Mutations in a nanobody against a DUF1090 family protein

The target was a DUF1090 family protein from the Telluria group: MMQMKTLAVLACFMASGTTQASSATPKDVQAFIRNANACEHFAGEFDGSLSEKRQREIERSVVKHCQAAQKQLEQLSAKYKNDPRVSEIIRAQTNDSVTSFR

The starting nanobody, numbered sequentially like the target, was: QVQLQESGGGSVQAGGSLKLSCAASGRFSDINNVGWFRQAPGQDREFVATITLSGRTRYADSVKGRFTISRDNAKNTGYLQMNSLKPEDTAVYYCAALELTLTSGGRLSRYWGQGTQVTVSS

Predicted complex (target, then binder):
């Protein structure tokens, strides 16, 4: 719970702690991390025994988030290529579901 | 296209063990999610276990603690180790794979093996 769901509590953090521009992770990278995590999450939720409606819902979420994450990964890798700190964050937050999606 | 071939099924006494394999052909590096399902005569196919590329696993309650799913990505193979087998585990076991490759209509590619019989005698 605390590992993944700490990000779900992030809304409270954003409401109370968004005054510093020097936060460790740029906002555009934060958006990528959200899509990358959702891509992996929904890919792991796939279950061929679920109703067809539920399988379609999960499938649409996989496509949406994995496509967005791949586009962001390409753009952000180029944007931050000369910033070793941010580039490492991007690399560390990139998962196999994002990279294997086509 | 990905083709899946199960192996390792057979007959065992209750309390015994079997290890199923699911070999993938084609573009195995694209297989994001590998799962096992089973179908006993007259029953609907039911979920047994799944494992993602990152190694996250899920199990049906009926097999938790007795079955272990794993994958060897270098060998393009998924596994289901089945321990403490019960007569109720008797079924045809199917391997399934989800490939994160978008096809027409916004669908992802998924594949099923042909199944392997597991029979557990009391």

All structures and binding effects were predictions drawn from modelled interfaces, not measurements.

The first variant, N33E, changed a CDR1 asparagine that hydrogen-bonded to the backbone of target Ala43. Computed binding went down, and the starting design remained the incumbent. Glu33 only grazed target Phe46, so it probably gave up a hydrogen bond for little in return.

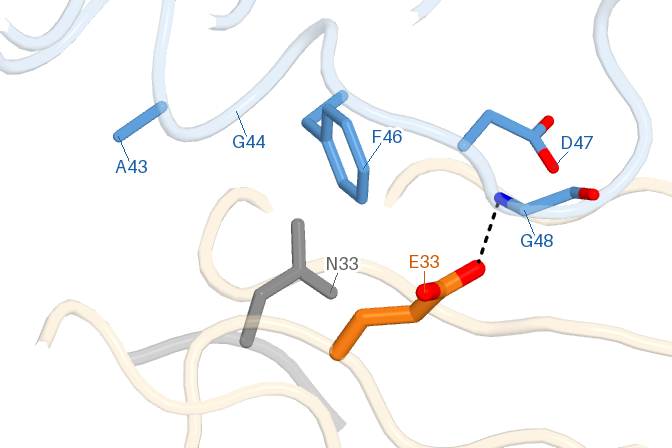
N33E near target Ala43, Gly44 and Phe46, with the old side chain gray, the new one orange and target residues blue. These views use one predicted model apiece and draw its polar contacts as dashes; the text follows the consensus of the predictions, so the two can differ.

D30E and R110V came together. Binder Asp30 formed a salt bridge with target Arg102, while Arg110 in CDR3 lay against target Phe46 and hydrogen-bonded to Gln55. The pair was predicted to weaken binding. Val110 kept the Phe46 contact, but both polar interactions vanished, and either loss could have mattered.

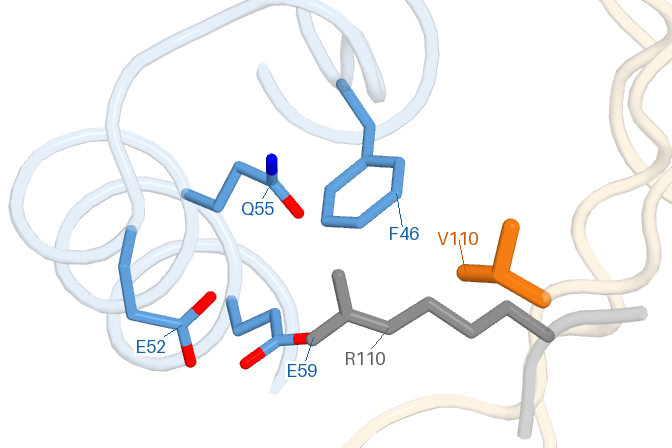
R110V with target Phe46, Glu52, Gln55 and Glu59.

G105D replaced a CDR3 glycine that had no steady contact with the target. The variant was predicted to bind more tightly and became the incumbent. Asp105 made no steady contact either, but binder Arg58 gained a salt bridge to target Glu45 and a hydrogen bond to the Phe46 backbone. The benefit may have been indirect, through a change in loop shape or seating.

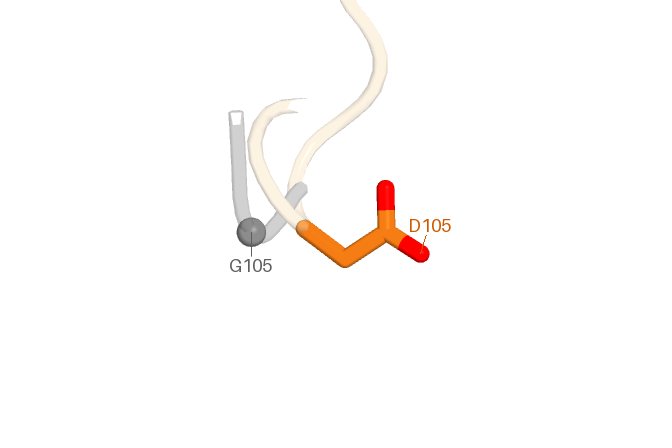
G105D, with no target residue close enough to be drawn.

R110V was next tried alone, removing the arginine that met target Phe46 and Gln55. It came out behind the new incumbent in the prediction. Valine still touched Phe46 but could not hydrogen-bond to Gln55, and several contacts elsewhere lapsed. Arginine apparently served with both its hydrocarbon stem and its polar tip.

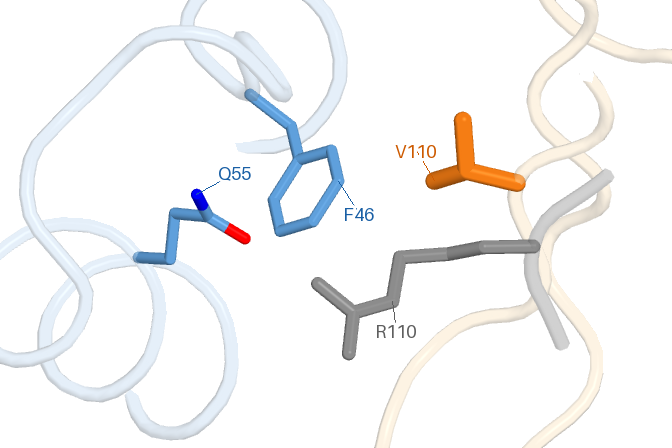
R110V beside target Phe46 and Gln55.

R107Y and L108W altered adjacent CDR3 residues. Arg107 formed salt bridges with target Glu52 and Glu59 and lay against the like-charged Arg56; binder Leu108 rested on target Glu59, Val62 and Val63. Computed binding fell sharply. The complex could not be modelled reliably, leaving lost charge pairing and excess bulk as conjectures.

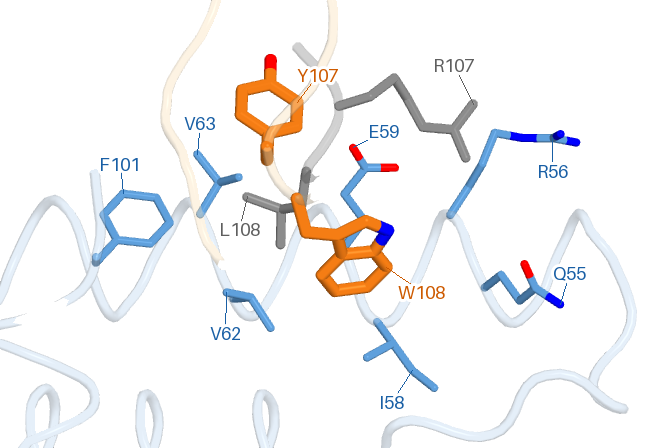
R107Y and L108W with target Arg56, Glu59, Val62 and Val63.

T101V changed a CDR3 threonine that brushed target Arg102. The mutation was predicted to be neutral and was not kept. Valine made fuller contact with that arginine, but binder Asp30 and Glu99 lost their salt bridges to it, perhaps cancelling the gain.

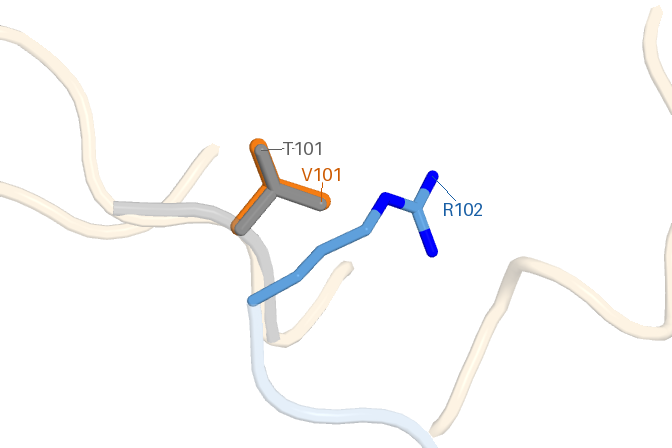
T101V beside target Arg102.

N32K and L100F replaced a CDR1 asparagine hydrogen-bonded to target Ser97 and a CDR3 leucine nestled against target Ala43, Ser97 and Phe101. The variant was predicted to bind far more weakly. No dependable structure emerged, though the larger side chains may have crowded this shared patch.

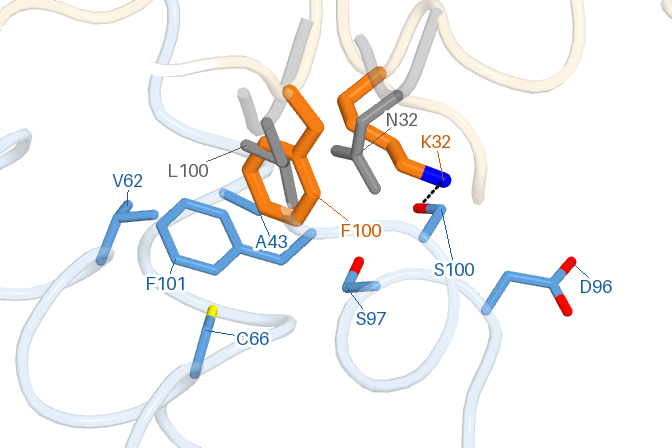
N32K and L100F with target Ala43, Ser97 and Phe101.

L100M and L102R changed two CDR3 leucines whose backbones hydrogen-bonded to that of target Arg102. The first touched target Ala43, Ser97 and Phe101, and the second Val63. Computed binding went down. Those contacts survived, and Met100 also reached target Val62, but binder Glu99 lost its salt bridge to target Arg102. A new positive charge near that arginine may have been unfavorable.

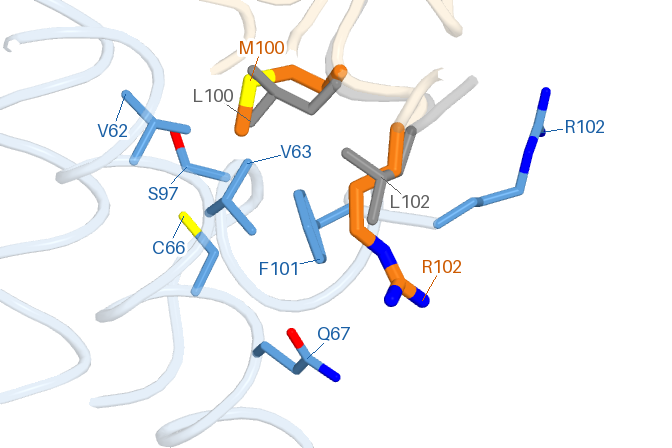
L100M and L102R with target Val62, Val63, Phe101 and Arg102.

L98D put an aspartate where a CDR3 leucine lay against target Phe46. It was predicted to be strongly deleterious. Asp98 stayed against the ring while contacts elsewhere rearranged. The likely cost was stripping water from a carboxylate to hold it on a nonpolar surface.

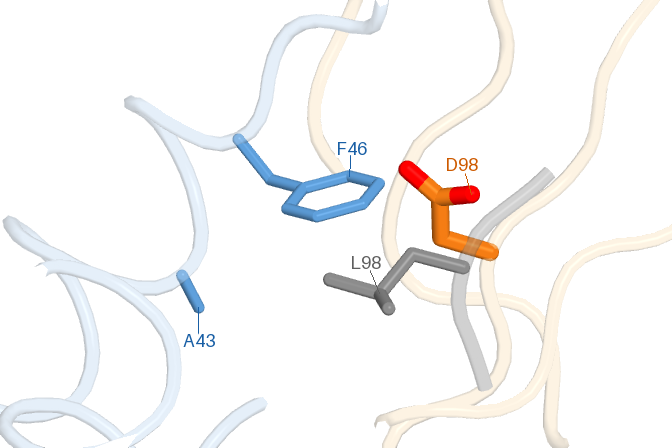
L98D with target Ala43 and Phe46.

S54V replaced a CDR2 serine that hydrogen-bonded to target Glu40. The mutation was predicted to weaken binding. Valine, lacking a hydroxyl, lost that bond and merely skimmed target Asp96, suggesting that a nonpolar group was poorly suited to these acidic neighbors.

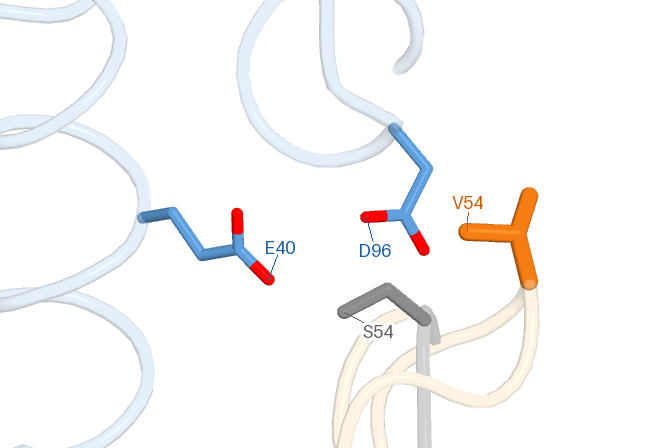
S54V with target Glu40 and Asp96.

D30T and R58Y were combined. Binder Asp30 paired with target Arg102, while Arg58 in CDR2 formed a salt bridge with target Glu45 and hydrogen-bonded to the backbone from Gly44 to Phe46. The variant came out far behind in the prediction. Thr30 hardly reached target Arg102, and Tyr58 simply rested on target Gly44. Losing both sets of polar interactions was the probable cause.

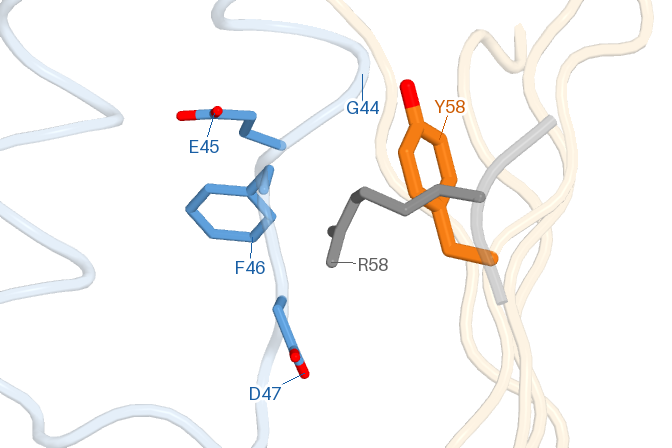
R58Y with target Gly44, Glu45, Phe46 and Asp47.

S54F and R58K changed the CDR2 partners of target Glu40 and of the Gly44 to Phe46 stretch. Computed binding dropped steeply. Phe54 met target Asp96 instead, and Lys58 kept the Glu45 salt bridge without the backbone hydrogen bonds. Lysine probably could not match arginine's spread of donors, although its effect was not isolated.

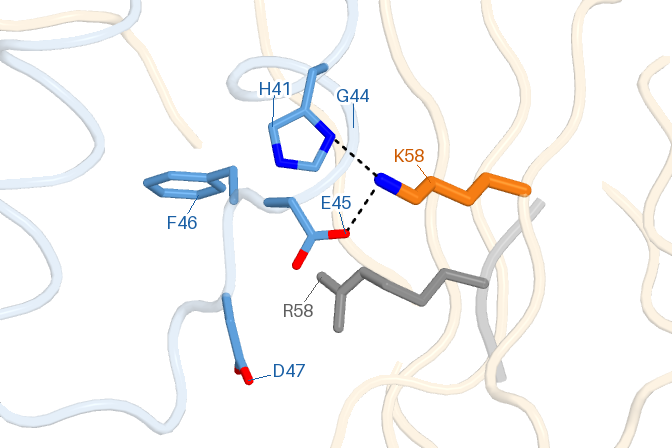
R58K with target Gly44, Glu45 and Phe46.

T101D introduced an acid at the CDR3 threonine that lightly touched target Arg102. It was predicted to weaken binding greatly. A salt bridge might have seemed plausible, but the variant had no reliable pose, and no contacts were available to explain the result.

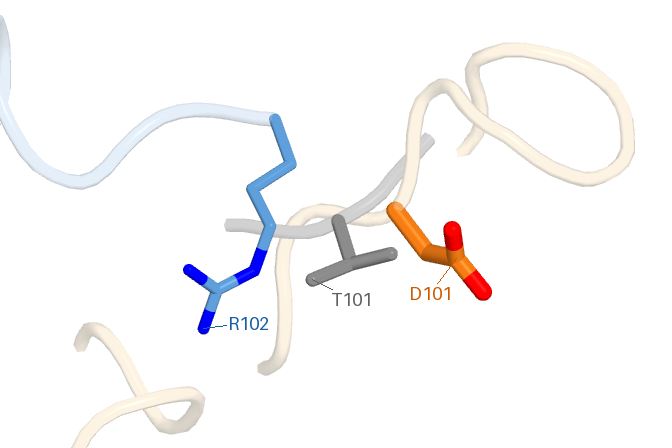
T101D beside target Arg102.

L108H and R110W replaced the CDR3 leucine on target Glu59, Val62 and Val63 and the arginine on target Phe46 and Gln55. The pair was predicted to be highly deleterious. The binding geometry was uncertain; rigid rings may have fitted poorly where flexible chains had lain.

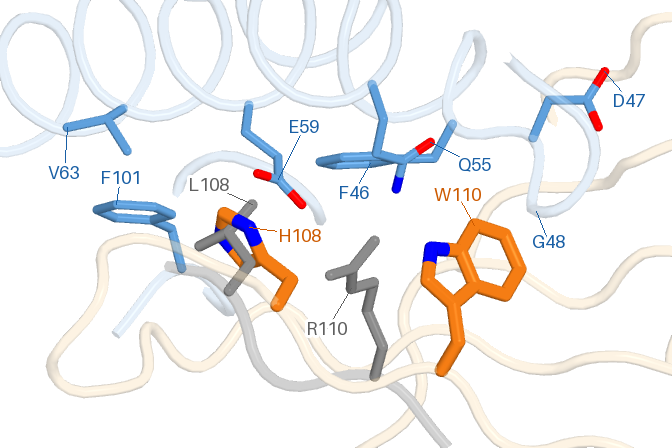
L108H and R110W with target Phe46, Gln55, Glu59 and Val63.

N33D and L108S altered the binder's hydrogen-bond partner for target Ala43 and its leucine against the target helix bearing Val62 and Val63. Computed binding went far down. No trustworthy arrangement was found, but losing a side-chain donor and a hydrophobic group could both have contributed.

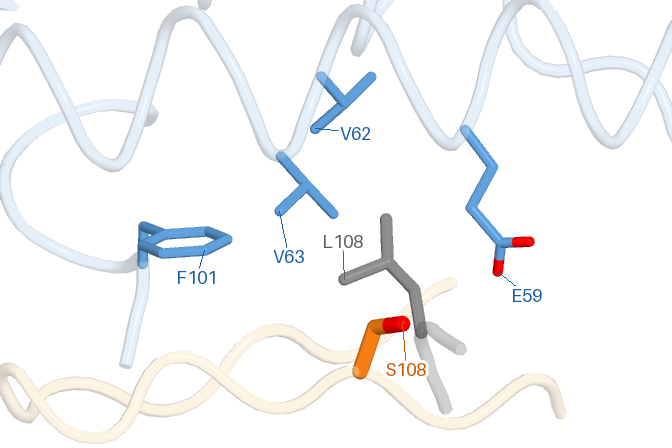
L108S, laid onto the incumbent's pose, with target Glu59, Val62 and Val63.

N33Y and L100E changed two binder residues that met target Ala43, the leucine also touching Ser97 and Phe101. The variant was predicted to bind much more weakly. Tyr33 hydrogen-bonded to target Glu40 and Ser97, and Glu100 to target Ser97 and Ser100. These bonds probably failed to repay placing a charge against Phe101 and losing framework contacts along the target loop from Asp47 to Ser49.

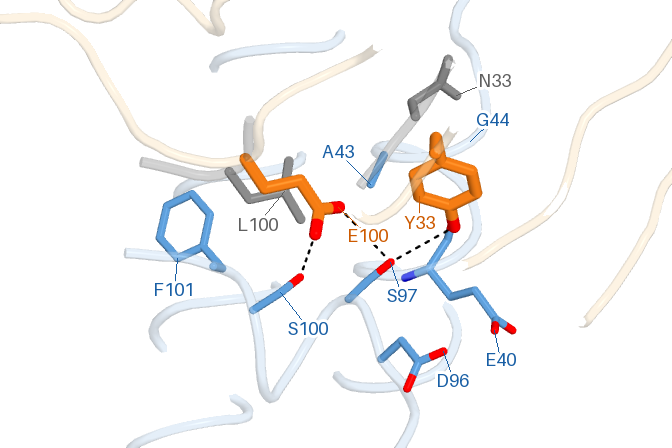
N33Y and L100E with target Glu40, Ala43, Ser97, Ser100 and Phe101.

G106W replaced a CDR3 glycine with no lasting target contact. It came out far behind in the prediction and could not be placed with confidence. Contacts offered no explanation, though the loop may have needed glycine's small size or flexibility.

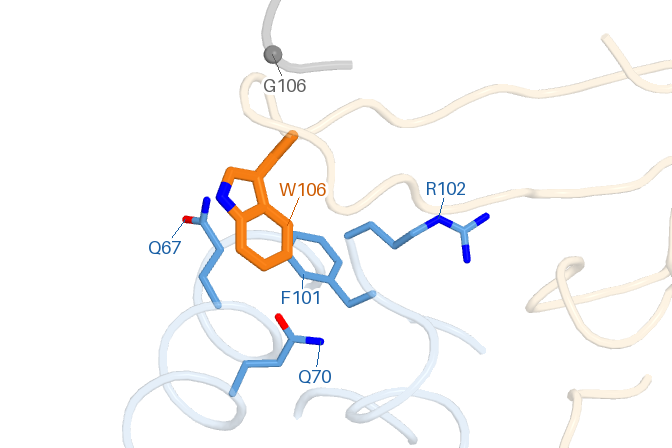
G106W, laid onto the incumbent's pose, with target Gln67, Gln70, Phe101 and Arg102.

R58K and R110G removed two binder arginines, one engaging target Gly44 to Phe46 and the other Phe46 and Gln55. The pair was predicted to weaken binding severely. Lys58 held no steady contact, Gly110 scarcely met Phe46, and framework contacts shifted. Together, the arginines had probably helped hold this target loop against the nanobody.

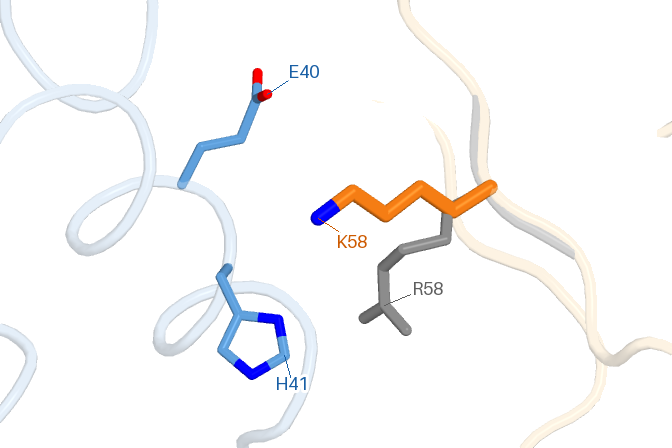
R58K, with the incumbent laid onto the new pose, near target Glu40 and His41.

N33E was then paired with T52S. Binder Asn33 hydrogen-bonded to the backbone of target Ala43, and Thr52 in CDR2 brushed target Glu40 and Gly44. Computed binding went up, and the variant became the incumbent. Glu33 settled against target Ala43 and Phe46, Ser52 had no steady contact, and binder Arg58 lost its salt bridge to target Glu45. Since N33E alone had been unfavorable, the smaller serine may have let the glutamate fit differently. However, G105D was now present too, and T52S was never tried alone.

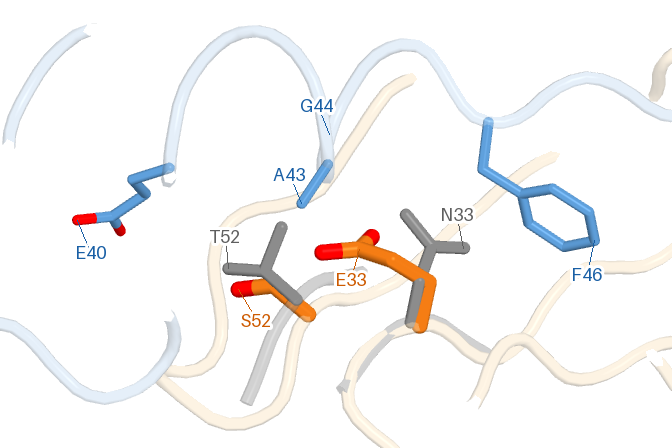
N33E and T52S with target Glu40, Ala43, Gly44 and Phe46.

The best design carried N33E, T52S and G105D and was predicted to bind far more tightly than the start: QVQLQESGGGSVQAGGSLKLSCAASGRFSDINEVGWFRQAPGQDREFVATISLSGRTRYADSVKGRFTISRDNAKNTGYLQMNSLKPEDTAVYYCAALELTLTSDGRLSRYWGQGTQVTVSS

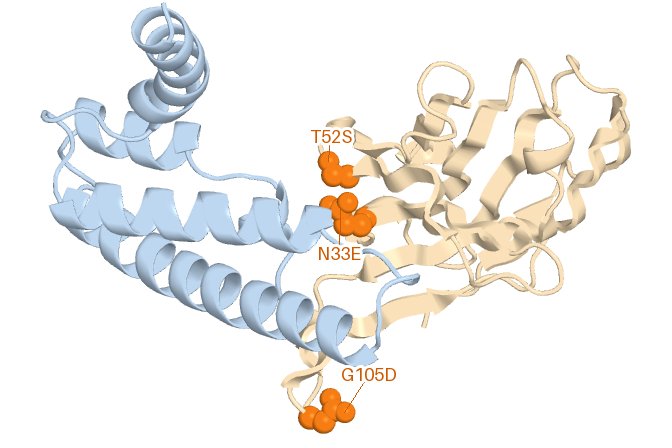
The final complex, with the target pale blue, the binder pale orange and the mutated side chains as orange spheres.

Overall, the predictions favored a binder that surrounded target Phe46 and its loop. That meant a nonpolar residue at binder position 98, arginine at 58 for the target backbone, arginine at 110 for the ring and Gln55, and the framework aromatics Phe37, Phe47 and Trp112 along target Asp47 to Ser49. They also favored leucines at binder positions 100, 102 and 108 against target Ala43, Val62, Val63 and Phe101, and acids at 30 and 99 facing target Arg102, although several of these preferences rested on paired mutations or contacts alone. Aspartate was favored at binder position 105, and glutamate at 33 only in company with Ser52 and Asp105. The changes to avoid in the binder were aspartate at 98 or 101, valine at 54 or 110, tryptophan at 106 and, less certainly, charged or aromatic replacements for the other CDR3 leucines at the interface.